# Reading a nanobody interface with LolB, one mutation at a time

The starting design is a 125-residue nanobody that sits against Shewanella LolB, the outer membrane lipoprotein insertase, using all three CDRs and part of its framework. Every structure and outcome here is a prediction, with no measured affinity behind it.

Target sequence: MNHFTKTASIFFFAMCILLQACSTRPPQDLVNVNVNHVSLAYAWEMQGKLAVRTEQDKFSTNLYWLHTPTRDRITLTTMLGTTVLSLTRDPSGSTLQLDGNTYQDSDPQRLLARLTGWSIPIDTLPLWITGQVSATDVVTKRDDAQRPISAHTHAATSPWQVQFKSWQQQSGAELPRLLDVNKDSIRLKIQVSQWQALAPKDNQITNGVAIATEGTLSE

Starting nanobody: QVQLVESGGGVVQTGDSLMLSCTVSGHISPPIISGWFRQTPRKQREFVAAILSFRGITIYGNSVKGRFTVSRDNAKNMVYLRMNSLKPEDTAVYFCAVVEDDDDDDDDIYPFLYWGQGTQVTVSS

A model of the two together, with the target as the first chain:
């Protein structure tokens, strides 16, 4: 019986490698959860829109914000799908990417103000986006459900003013859908399209009440 | 009515330069973003370049960075794309696009995106 010495037929399977996008950077070590109030979220991410109006600028983009106790990632993307501005903060400092350049400072608000001219209250915005106020903010009006309608910062001159224009439910919690943030001639409008509460992947029960997970509520 | 009309397309050879123009007409607030996309018959529409009203920032697709330049003349309501060092891979229909923000909306943010009808660019080997 002859053994056929055939040239090895090489089967080249062109695997359709769905190299989708670049590796998006999902929150590593964080998982989606439901919370019954925004103050119970360890972290969150949002998608929405930002409009900035000044005497010199008219600017609107998509807004992405990942907010954790130690890190922030903010991305402004044009309606054409291109990134205009990226700002990250972590314990080592802040980095801003704008116009093809990279800049660093320990203070993200100073960095943004210097490079854009926007003196935006970046440290307070995470609270206002979730319908919360800082301990020093002055709430001037509430609705019948005791939700804030308007508030301002404690600043002696030219305080920032926030108006919570409408509300919604996301990740089990109530938060603003639309807010206006104004100071002098600077006017911001933030529209929150999606908001997702996040928790550490290794969230432990031994130190407290069980945290509700996605699709599971203790109530 | 807002209309975007591209011009300046044509057939050129590898290594040539070409400038596309886009005329924006009609009742429109000054655009906050103006840009260019391109499309070949077998692929999705690809981002080429954009210029923002904010500080005149320009953004380029990776495949054209360093070769193409986007610019805008606000007085003439014109958007330009200068294409240098053209390659056969640049063969496509090029579309102008602008984004207008609606100043009259008190509640929601409603940017409007307008497209031109496109102009053909063909780069021969």

Numbering is sequential along each chain and follows no antibody scheme.

The binder's Ile33, Phe37, Phe47, Val99 and Pro111 gather around the LolB loop carrying Thr78, Met79, Leu80 and Thr82. CDR2 lays Phe54 against a patch that includes the target's Phe59 and Trp118. CDR3, with its long run of aspartates, reaches LolB's basic residues Arg53, Lys58, Arg177 and Lys189. Each candidate is compared with the parent sequence, the best design up to that point.

## Candidate 1: p.Phe54Gln

Phe54 in CDR2 rests against LolB's Asp57, Phe59, Thr116 and Trp118, and this mutation trades its ring for a polar amide. Predicted affinity decreases, so phenylalanine stays.

Gln54 makes only a backbone hydrogen bond to the target's Asp57. The binder's Ser53 and Arg55 lose their hydrogen bonds, while its Ile57 shifts from LolB's Leu98 toward Thr116 and Trp118, and its Tyr60 gains a backbone bond to the target's Asp99. These adjustments apparently cannot replace the aromatic packing.

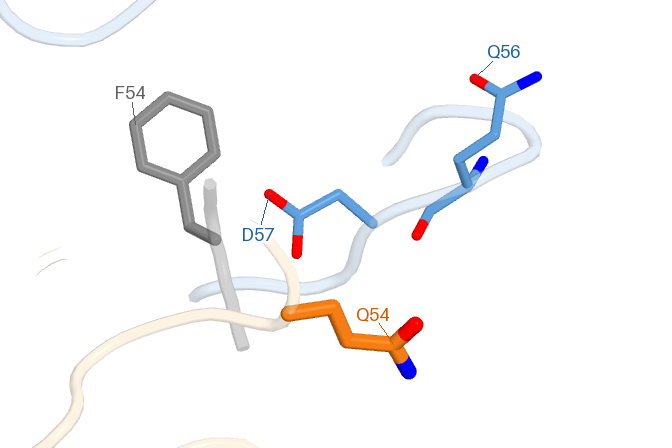
The p.Phe54Gln site near LolB's Gln56 and Asp57, with the old binder overlaid on the new pose, the old side chain gray, the new one orange and target residues blue. In every panel, a dashed line is a polar contact in that particular model; the text counts only contacts that most of the models share.

## Candidate 2: p.Phe54Tyr

Tyrosine keeps the ring that meets those same four LolB residues and adds a hydroxyl. The result is a decrease in predicted affinity, and the parent sequence stands.

Tyr54 preserves the packing and adds hydrogen bonds to the target's Trp118 and Thr116 backbone. Its neighbours gain hydrogen bonds too, but the binder's Ile57 leaves LolB's Leu98 and Asp99. Accommodating the hydroxyl may cost more in desolvation and nearby packing than the new bonds return.

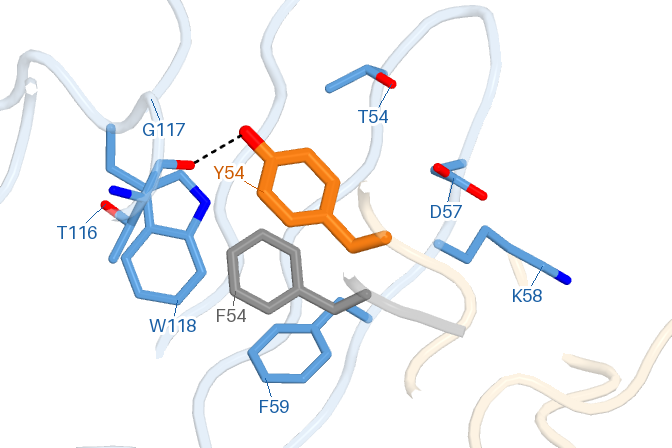
The p.Phe54Tyr site among LolB's Asp57, Phe59, Thr116 and Trp118.

## Candidate 3: p.Ile109His

Ile109 in CDR3 lies across LolB's Lys49, Leu50, Ala51 and Lys189, with a backbone hydrogen bond to Gln191. With histidine there, predicted affinity is essentially unchanged, and isoleucine is retained.

His109 has no persistent contact with the target. The contacts do not explain why losing so much costs so little.

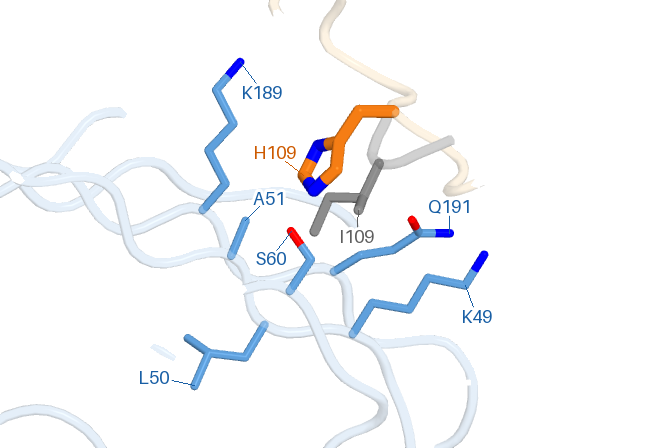
The p.Ile109His site with LolB's Lys49, Leu50, Ala51, Lys189 and Gln191.

## Candidate 4: p.Asp106Asn

This mutation removes the charge from CDR3's Asp106, whose backbone hydrogen-bonds to LolB's Lys189. Predicted affinity holds about level, and the mutation is not kept.

Asn106 makes the same bond, as one might expect of a main-chain interaction.

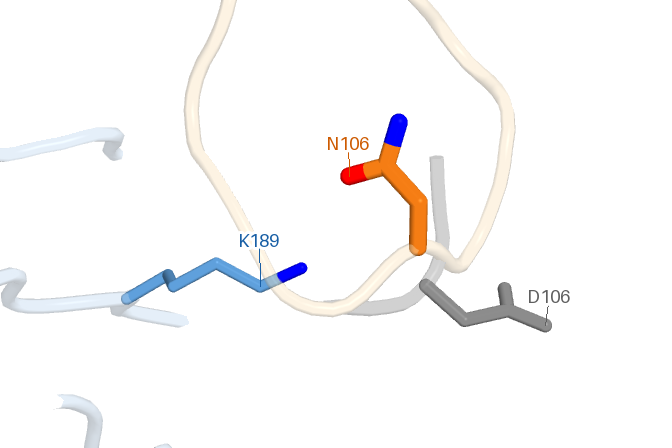
The p.Asp106Asn site beside LolB's Lys189.

## Candidate 5: p.Asp105Pro

The binder's Asp105 also bonds to LolB's Lys189 through its backbone, and here it becomes a conformationally restricted proline. There is no appreciable change in predicted affinity, so aspartate remains.

Pro105 keeps the bond. Proline lacks an amide hydrogen but still has a carbonyl, which is probably all this contact needs.

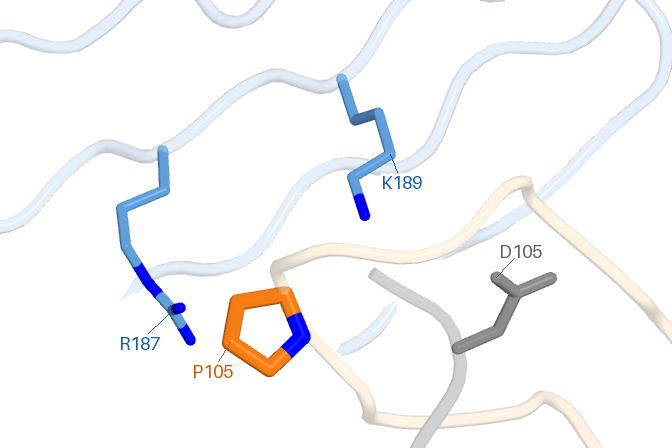
The p.Asp105Pro site near LolB's Arg187 and Lys189, with the old binder overlaid on the new pose.

## Candidate 6: p.Pro111Leu

Pro111 in CDR3 touches LolB's Met79, and leucine offers a longer, more flexible hydrophobic side chain. Predicted affinity increases, and this candidate becomes the parent sequence.

Leu111 has the same partner. It may fit the methionine more closely, or removing proline may relax the loop; the contacts alone cannot separate these possibilities.

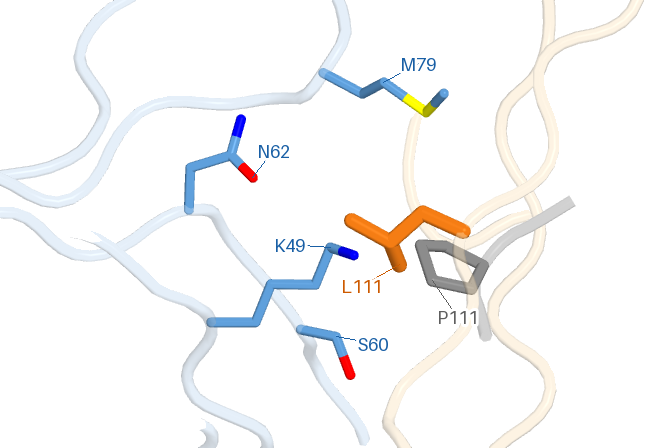
The p.Pro111Leu site with LolB's Lys49, Ser60, Asn62 and Met79.

## Candidate 7: p.Pro30Asn

Pro30 in CDR1, which has no lasting contact with LolB, becomes asparagine. Predicted affinity stays much as it was, and proline is kept.

Asn30 finds no steady partner either, suggesting that this position contributes little directly.

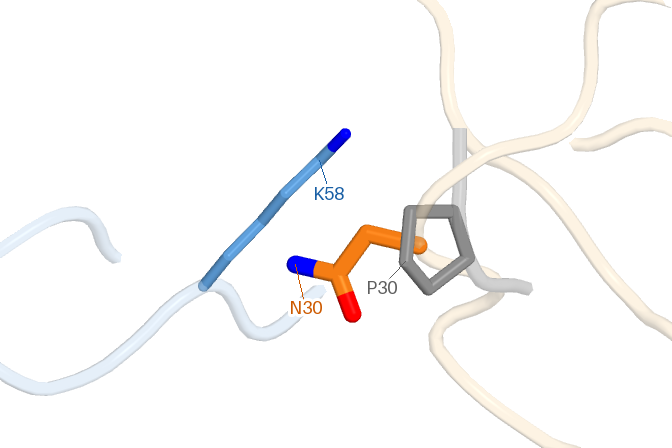
The p.Pro30Asn site near LolB's Lys58.

## Candidate 8: p.Ile57Leu

Ile57 in CDR2 leans on LolB's Leu98 and Asp99, and leucine moves its branch point one carbon outward. The two designs have similar predicted affinity, so the parent sequence is unaltered.

Leu57 only grazes the target's Leu98, so close packing here seems to matter little by itself.

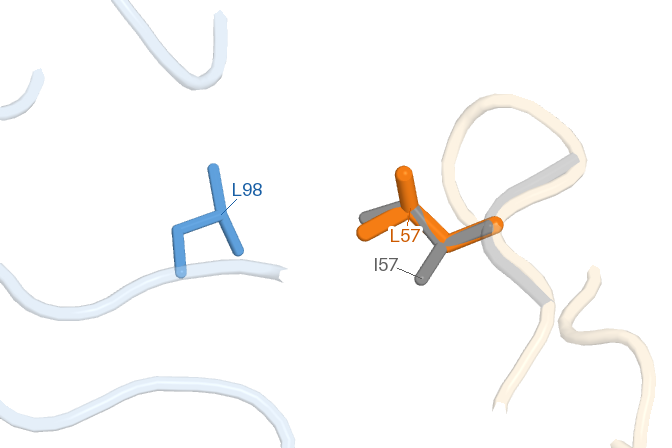
The p.Ile57Leu site beside LolB's Leu98, with the old binder overlaid on the new pose.

## Candidate 9: p.Ser53Lys

Ser53 in CDR2 hydrogen-bonds to the backbone of LolB's Lys58, and its replacement is long and positively charged. Predicted affinity increases, and Lys53 joins Leu111 in the parent sequence.

Lys53 has no steady target contact. The binder's Ile59 gains packing against LolB's Val84, while its Leu52 and Leu113 lose the target's Phe59 and Leu80, respectively. None of this clearly explains the gain. Longer-range attraction to LolB's Asp57 is conceivable, but no salt bridge appears.

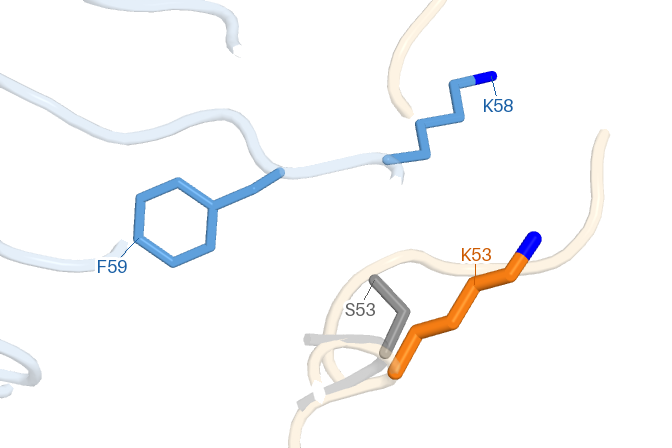
The p.Ser53Lys site with LolB's Lys58 and Phe59.

## Candidate 10: p.Phe54Gln

Glutamine is now tried next to Lys53, in a parent sequence whose Phe54 still meets LolB's Asp57, Phe59, Thr116 and Trp118. Predicted affinity decreases sharply, and the mutation is dropped.

This time Gln54 reaches all of those residues except Thr116, while the binder's Ile57 loses LolB's Leu98 and Asp99. An amide can occupy the site, but it probably lacks the broad nonpolar face that suits two aromatic neighbours.

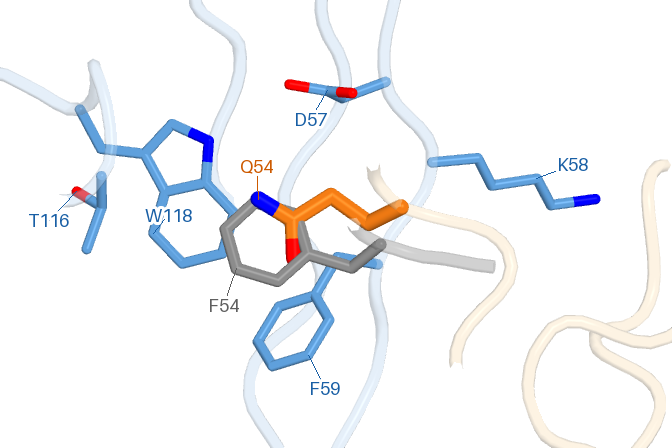
The p.Phe54Gln site with LolB's Asp57, Lys58, Phe59, Thr116 and Trp118.

## Candidate 11: p.Tyr110Ile

Isoleucine replaces CDR3's Tyr110, which makes no stable contact with LolB. Predicted affinity is about the same, and tyrosine stays.

Ile110 is equally unengaged, so the position appears peripheral even though both its neighbours touch the target.

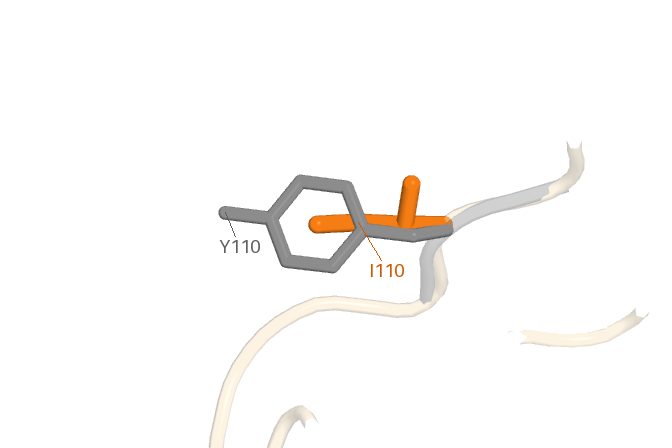
The p.Tyr110Ile site, with the old binder overlaid on the new pose and no LolB residue close enough to draw.

## Candidate 12: p.Ile57Leu

With Lys53 now present, leucine again replaces the binder's Ile57, which still contacts LolB's Leu98 and Asp99. No clear shift in predicted affinity follows, and isoleucine is retained.

Here Leu57 rests against the target's Asp99. In both backgrounds, the site seems to tolerate either isomer.

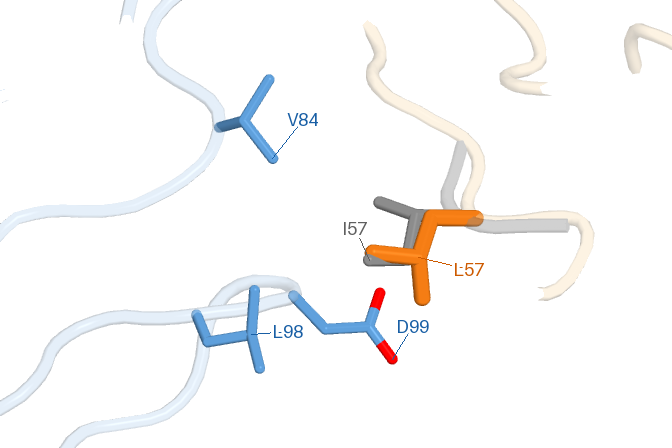
The p.Ile57Leu site with LolB's Val84, Leu98 and Asp99.

## Candidate 13: p.Leu111Ile

The binder's Leu111 sits against LolB's Met79, and isoleucine keeps its size while branching closer to the backbone. Predicted affinity decreases, so leucine remains.

Ile111 touches the target's Met79 and Ser60, and the binder's Leu113 moves from Met79 to Leu80. Proline, leucine and isoleucine all reach the methionine, so leucine's advantage probably lies in its shape or the loop conformation it allows.

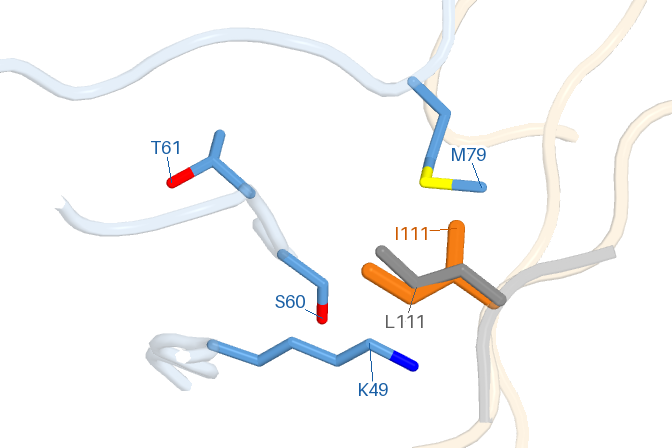
The p.Leu111Ile site with LolB's Lys49, Ser60, Thr61 and Met79.

## Candidate 14: p.Asp107Glu

In the parent sequence, the backbone of Asp107 hydrogen-bonds to LolB's Lys189. Lengthening the side chain to glutamate leaves predicted affinity roughly level, and the mutation is not carried forward.

Glu107 keeps both the bond and the charge, which likely makes the extra carbon immaterial.

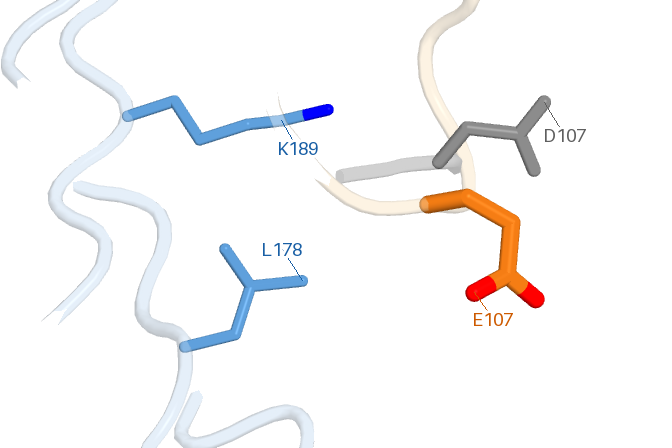
The p.Asp107Glu site near LolB's Leu178 and Lys189.

## Candidate 15: p.Asp104Ser

The binder's Asp104, another backbone partner of LolB's Lys189, becomes a small, neutral serine. Predicted affinity hardly moves, and the parent sequence stands.

Ser104 has no regular contact. The binder's Leu111 picks up LolB's Thr61, while its Leu113 loses Met79. The remaining bonds along the acidic stretch may be enough to hold the loop.

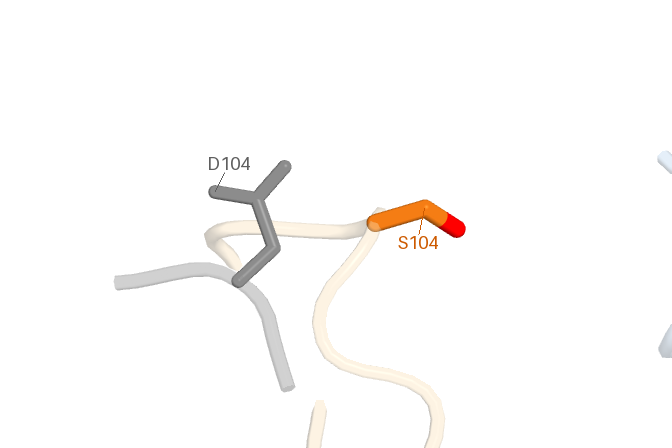
The p.Asp104Ser site, with the old binder overlaid on the new pose and no LolB residue near enough to show.

## The design carrying p.Ser53Lys and p.Pro111Leu

The best design overall is candidate 9. Its predicted affinity is far higher than the starting nanobody's, and its interface is modelled with confidence.

Final nanobody: QVQLVESGGGVVQTGDSLMLSCTVSGHISPPIISGWFRQTPRKQREFVAAILKFRGITIYGNSVKGRFTVSRDNAKNMVYLRMNSLKPEDTAVYFCAVVEDDDDDDDDIYLFLYWGQGTQVTVSS

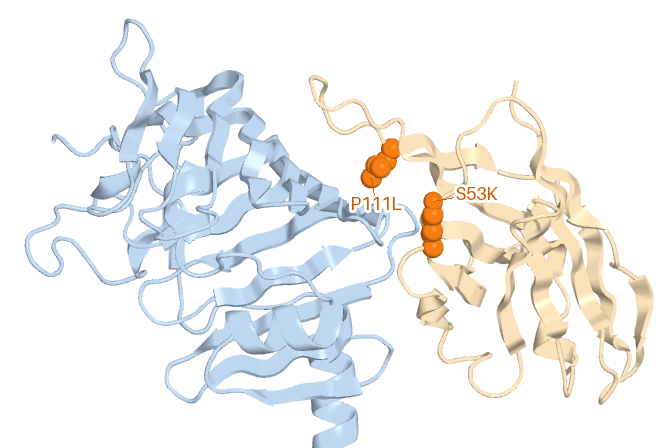
The final complex, with LolB pale blue, the nanobody pale orange and the side chains from p.Ser53Lys and p.Pro111Leu as orange spheres.

## What LolB wants from a binder

The predictions favor well-shaped hydrophobic side chains at two sites. At binder position 54, facing LolB's Phe59 and Trp118, they prefer phenylalanine to glutamine or tyrosine. At position 111, against the target's Met79, they prefer leucine to proline or isoleucine. Lysine is also favored over serine at binder position 53, for reasons the contacts leave open.

The binder's Ile33, Phe37 and Val99 surround LolB's Leu80, and its Asp101, Asp103 and Asp108 form salt bridges, but no mutation tests their importance. Binder positions 104 to 107 each tolerate the single substitution tried, perhaps because much of their contact runs through the backbone. The changes tried at 30, 57, 109 and 110 likewise make little difference.

The predictions argue against adding polarity at binder position 54, even when it brings extra hydrogen bonds, and against treating leucine and isoleucine as interchangeable beside LolB's Met79.